A minibinder for an Acetobacter lipoprotein domain

The chemical problem at this site is that oily and charged groups lie side by side. Leucines and prolines offer surface to bury, but among them are arginines, aspartates and backbone groups that need a partner once their water is displaced. The target is an ABC-type transport auxiliary lipoprotein component domain-containing protein from Acetobacter, and the binder is a 65-residue design that sets two helices against its strands and loops. All structures and binding effects here are computed predictions, with nothing measured at the bench.

Target sequence: MNRLPLFHASAVSERARHPVLRVMLLAGLTAGTAFGLAGCAGPPLRLYTLGMPSDQPAPQSSQPRLSSRAATVAVSNVVIPDYLDSQDMVVRRGEEIVRSPRSRWATRLSIGITDLIANEMASFHPSMLITDQPLADAAMLRVQVDISRFDVDMNGQATLDAHWAILPADPHKPLIRNRTQLTMSGPVATDADVAALMRKMVIQLADKVNADLPVVSASQN

Starting binder: SDKEEEYKRYFKKFFRNKRRKLESMYDWTLEQGPESTGLTLEEIERAIEQLDELFEREMRKLFGE

A model of the two together, with the target as the first chain:
Amino acid sequence: MNRLPLFHASAVSERARHPVLRVMLLAGLTAGTAFGLAGCAGPPLRLYTLGMPSDQPAPQSSQPRLSSRAATVAVSNVVIPDYLDSQDMVVRRGEEIVRSPRSRWATRLSIGITDLIANEMASFHPSMLITDQPLADAAMLRVQVDISRFDVDMNGQATLDAHWAILPADPHKPLIRNRTQLTMSGPVATDADVAALMRKMVIQLADKVNADLPVVSASQN
Amino acid sequence: SDKEEEYKRYFKKFFRNKRRKLESMYDWTLEQGPESTGLTLEEIERAIEQLDELFEREMRKLFGE
């Protein structure tokens, strides 16, 4: 009768299922959070933005108050390829995407691109509200931008392929659709260089979208 | 007509893209806290509800739906 030790397995099983032991196992899993925190205490991360142009003088000495009758242009979140839509700063080396080890975008890249486009368009239209805020009042125009390619390679060659639609408030008026392929060369020796080149590309895209924006007269002379 | 269906497709896409931004902000706020976005989870949830209500009103106004 040498089988009594084998039945000890059931007693061990019950003790292993003790609530205190399960809590300790969960606490052990949350120790992975502590390891992540130690990783975050490593090299300092640099955060970059594409939003407000920080390298230009601030032309708004005071924020002008828009008229309650100001036309609203609503900009939806720009769609970009999935491999770009994160906080990772990347460059392309052939078919390889190389992530920066020390730098990130301050927000998801799609959000930063959207903010920059809206701000650039607004700079041409001080009498209008051009906004990417989600709850804009009834918009006179709705702008939707899709970027299908946005690559910066290690040789400093940048390409951006995009298309956009501008929707008038009246659905019986024709919508405006257009597309562009942009190329630019610039320095890419540092993450700051890459960010500057990408910002210039997005500004060029915004200027082309702005060129399609119907003229809205603030004066009814 | 084909033009009305095309416009409606872009109109729906426009609101879907706005909603996706709010959903992304919700996830980011959940992970990093409200200072990362300037909004609380509750404020973002209210914004999503208000956006959905706006979408439904505009669909009814423009297309009878």

Each variant makes one swap in the binder and is compared with the reference, the best design so far, which at first is the starting binder.

Computationally, the binder carrying K21Y binds far less favorably than the reference. K21, on the first helix, lies against the target's N77 and I111 and forms salt bridges with its D115 and D132. Tyrosine cannot supply that charge, a likely reason for the loss. The variant has no reliable placement on the target, so we cannot say where the ring would go.

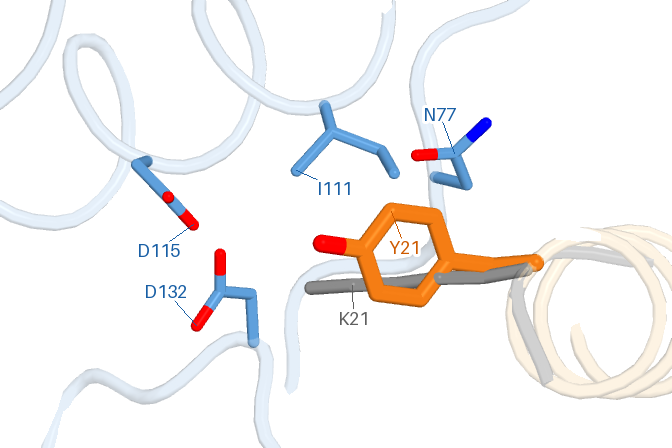
K21Y, with the old side chain in gray, the new one in orange, and target residues N77, I111, D115 and D132 in blue. These views use one predicted model apiece and draw its polar contacts as dashes; the text follows the consensus of the predictions, so the two can differ.

With Q50F in place, the binder is predicted to underperform the reference by a wide margin. Q50, on the second helix, rests on the target's L135. Phenylalanine sounds like a natural partner for leucine, yet no convincing complex emerges. The ring may be too bulky, but the original contact does not explain the result.

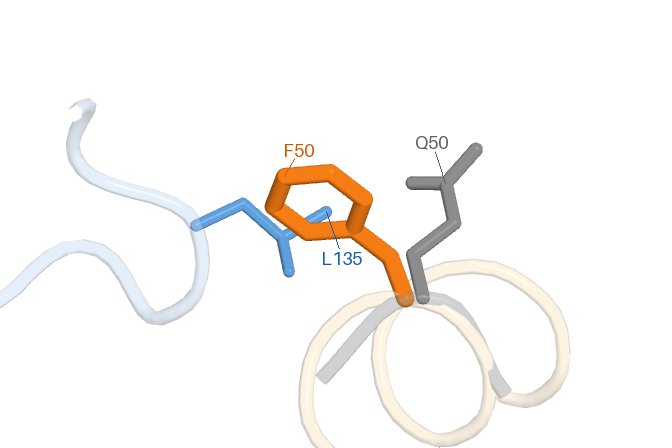
Q50F beside target residue L135.

The F14W variant is expected to be much less able to bind. F14 sits midway along the first helix, covering the target's A74, V75, S76, R142 and V143, with a backbone hydrogen bond to Q144. With tryptophan the docking becomes uncertain. I suspect that a site fitted around a phenyl ring has little room for the larger indole.

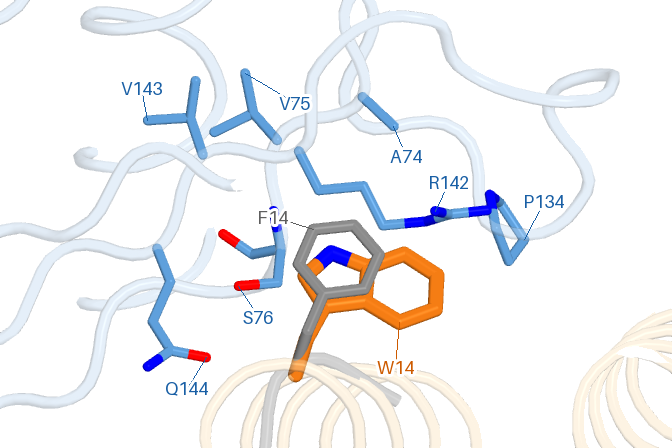
F14W among target residues A74, V75, S76, R142, V143 and Q144.

The predicted verdict on E6K is sharply worsened binding. E6, near the start of the first helix, touches the target's L175 and makes a salt bridge with R177. Lysine would put a positive charge beside that arginine, plausibly turning attraction into repulsion, though the modelled complex is too uncertain to show it.

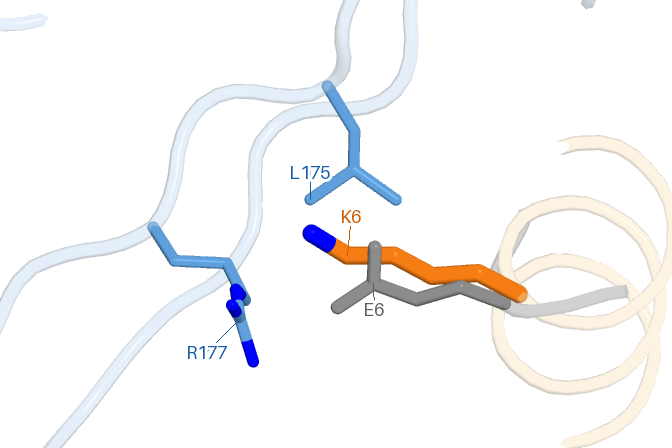
E6K with target residues L175 and R177.

In the calculations, the binder carrying E58L compares very unfavorably with the reference. E58 reaches from the second helix to pair with the target's R142. Leucine cannot form that salt bridge, and the binder no longer settles into a clear position. The charge pair probably helps hold this helix against the target.

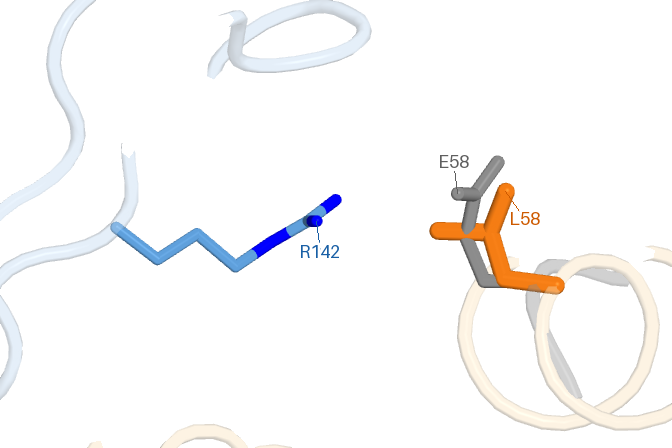
E58L next to target residue R142.

With Y7F in place, predicted binding falls far short of the reference. Y7, on the first helix, nestles among the target's L167, P168, P171 and L175 and hydrogen-bonds to the backbone of P168. The swap removes only the hydroxyl, yet leaves no dependable binding mode. That suggests the hydrogen bond matters even in such greasy surroundings, perhaps by fixing the ring against the loop.

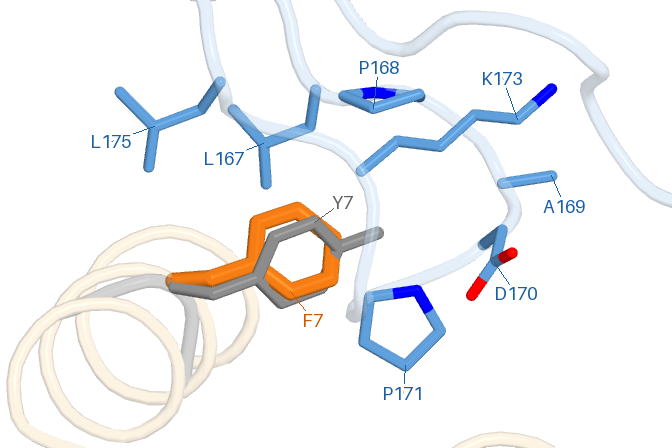
Y7F among target residues L167, P168, P171 and L175.

Y10M is predicted to leave the binder far less able to hold the target. Y10, a helical turn beyond Y7, lies across the target's A165, L167, L175 and R177. Methionine is hydrophobic, but it is narrow and flexible where tyrosine is broad and rigid. Its own contacts cannot be assigned, so the importance of that shape is an inference.

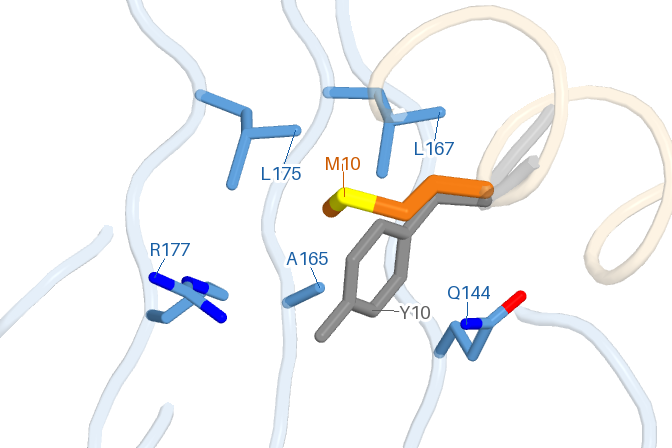
Y10M with target residues Q144, A165, L167, L175 and R177.

For Y10Q, the computed verdict is again much worse binding, with no trustworthy arrangement of the two chains. Glutamine could in principle hydrogen-bond to the target's R177, but would cover the neighboring leucines poorly. Since neither a greasy nor a polar flexible chain substitutes, the aromatic ring is probably what this patch favors.

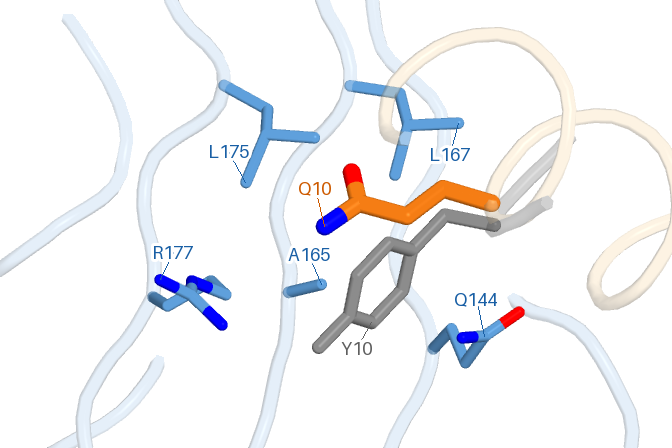
Y10Q with target residues Q144, A165, L167, L175 and R177.

Computationally, the K18L binder fares far worse than the reference. K18, on the first helix, runs along the target's S76 and P134 and donates a hydrogen bond to the backbone of Q133. Leucine offers hydrocarbon without the reach or the polar tip, which may be why the variant finds no definite seat.

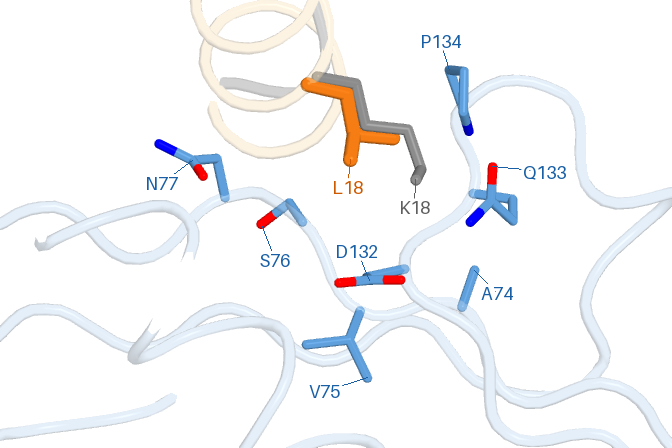
K18L near target residues S76, D132, Q133 and P134.

With K21N in place, the modelled binder trails the reference badly, and its position is unresolved. Asparagine is polar, but short and neutral, so it cannot reproduce the lysine's salt bridges to the target's D115 and D132. Taken with K21Y, this points to a need for positive charge on a long side chain.

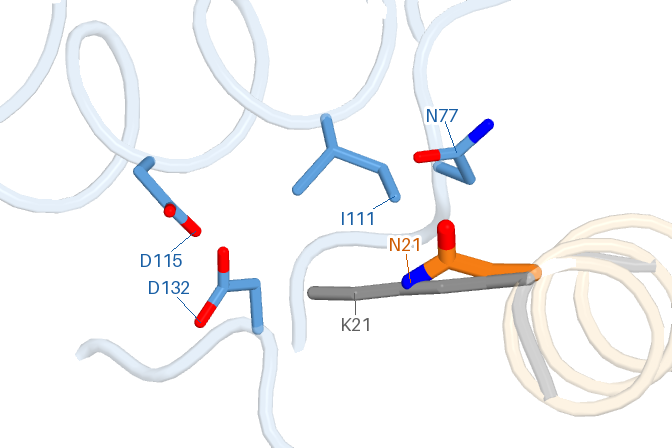
K21N with target residues N77, I111, D115 and D132.

The F63R variant is expected to bind much more weakly. F63, at the end of the second helix, lies against the target's P171, as does the binder's L62. Aromatic faces pack well on proline rings, whereas arginine is costly to strip of water. That is a reasonable explanation, although there is no credible complex in which to check it.

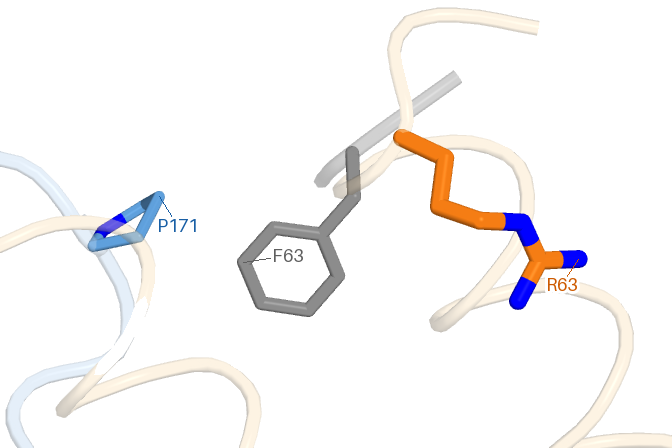
F63R beside target residue P171.

The predicted verdict on S24Y is improved binding. S24, on the first helix, hydrogen-bonds to the target's R108. Tyrosine gives up that bond and instead packs against R108 and I111. Arginine has a flat head and a hydrocarbon stem, both good surfaces for a ring, and the added packing probably outweighs a small polar contact. The S24Y design becomes the reference.

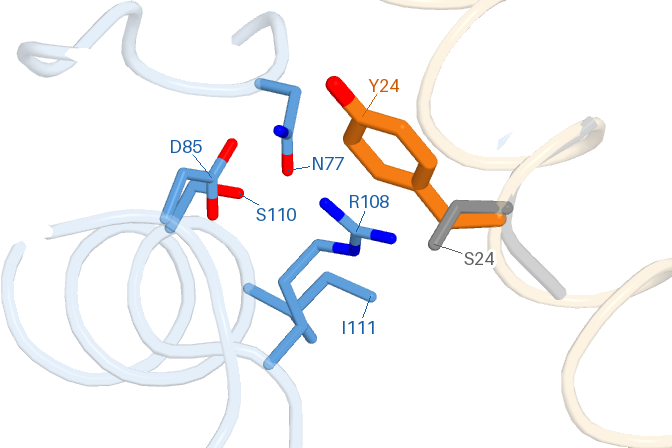
S24Y among target residues N77, D85, R108, S110 and I111.

Computationally, adding K18N gives far less favorable binding than this new reference. The lysine's contacts with the target's S76, P134 and Q133 backbone give way to an ill-defined complex. Asparagine can donate a hydrogen bond but, like leucine, is shorter and uncharged, so length, charge or both seem to matter here.

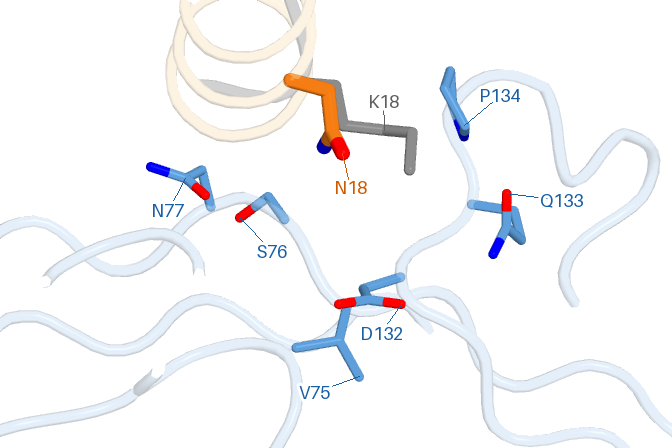
K18N near target residues S76, D132, Q133 and P134.

With E6D in place, the binder is predicted to fall far below the reference. Aspartate keeps the charge that pairs with the target's R177 but is one methylene shorter, and the binder can no longer be placed with confidence. Glutamate's length may be needed to reach the arginine while lying against the target's L175.

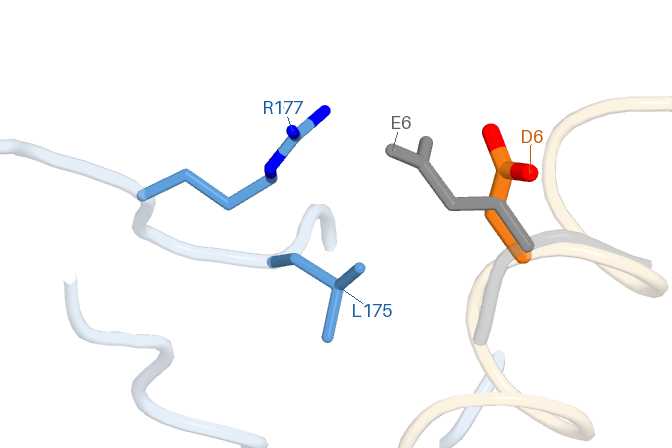
E6D with target residues L175 and R177.

Q32R is expected to leave the binder much less able to engage the target. Q32, at the far end of the first helix, has no consistent target contact in the reference, and the arginine variant yields no reliable structure of the pair. The contacts do not account for this loss.

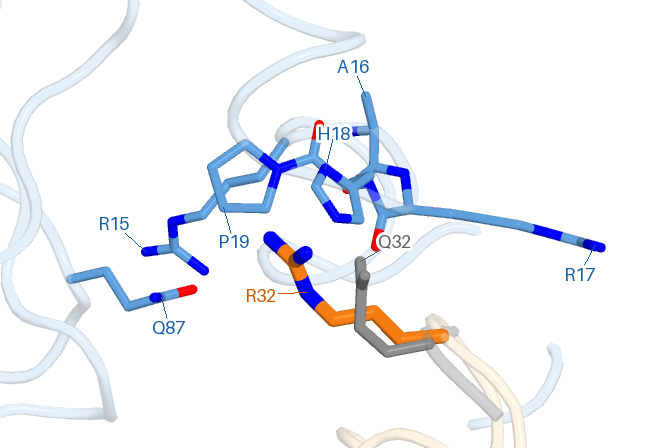
Q32R with target residues R15, A16, R17, H18, P19 and Q87.

For D52E, the computed verdict is greatly worsened binding. D52, on the second helix, has no regular partner on the target, and glutamate only lengthens it slightly. Even so, the binding mode becomes uncertain, for reasons the interface does not reveal.

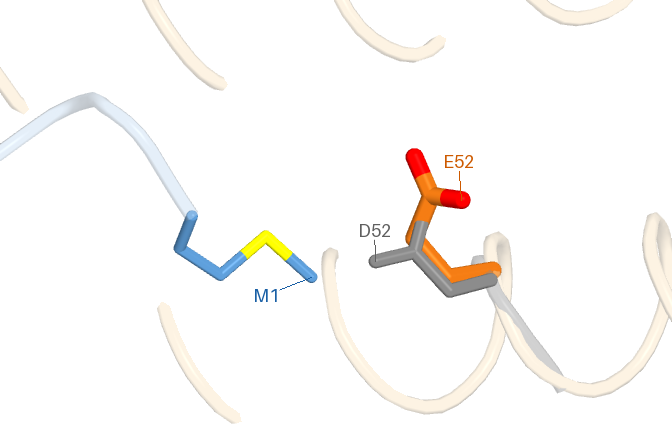
D52E with target residue M1.

Computationally, the binder carrying W28Q binds more favorably than the reference. W28, late in the first helix, leans on the target's Q87. Glutamine instead hydrogen-bonds to the target's T107 and the backbone of A106, while the binder's Q32 gains a hydrogen bond to Q87. This polar loop surface seems better served by an amide, and removing the indole may open the way for Q32. The swap is kept.

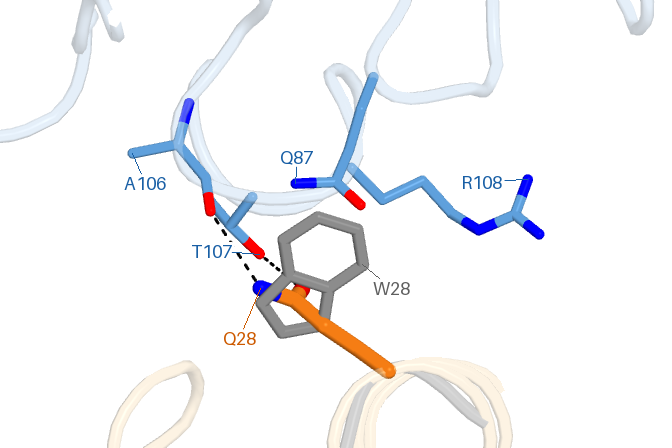
W28Q among target residues Q87, A106, T107 and R108.

The best design overall is therefore S24Y+W28Q, which has a confidently modelled interface and is predicted to bind far better than the starting binder.

Final binder: SDKEEEYKRYFKKFFRNKRRKLEYMYDQTLEQGPESTGLTLEEIERAIEQLDELFEREMRKLFGE

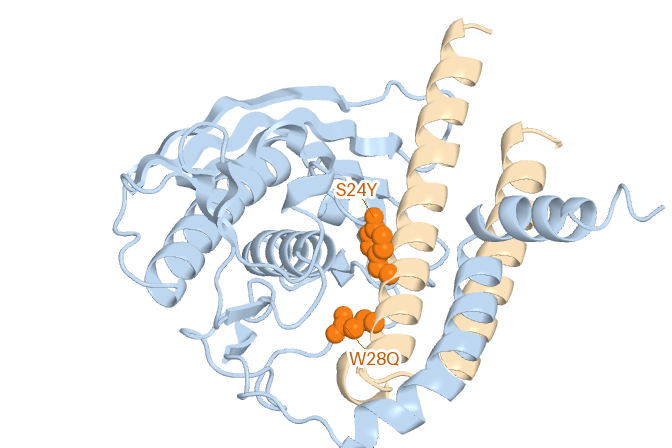
The whole final complex, with the target in pale blue, the binder in pale orange, and the changed side chains Y24 and Q28 as orange spheres.

The predictions favor a binder whose first helix carries most of the interface. It wants aromatics of particular shapes: Y7 with its hydroxyl for the target's P168 backbone, Y10 over the target's L167, L175 and R177, and F14, with no extra bulk, on the patch around the target's V75 and V143. Long charged side chains flank them. E6 pairs with the target's R177, K18 reaches its Q133 and P134 backbone, and K21 pairs with its D132. The binder's K13 also bridges to the target's D146, though no variant tests it.

Further along, the favored choices are a ring at position 24 to lie on the target's R108, and glutamines at 28 and 32 to hydrogen-bond with its A106, T107 and Q87. The second helix adds support through Q50, E58 and F63, which meet the target's L135, R142 and P171 respectively. The predictions argue against removing, reversing or shortening the charged side chains tested, trading the rings at 10 and 63 for flexible chains, and adding bulk at 14 or 50. Even conservative swaps deserve caution, since Y7F, E6D and D52E each carry a large predicted cost.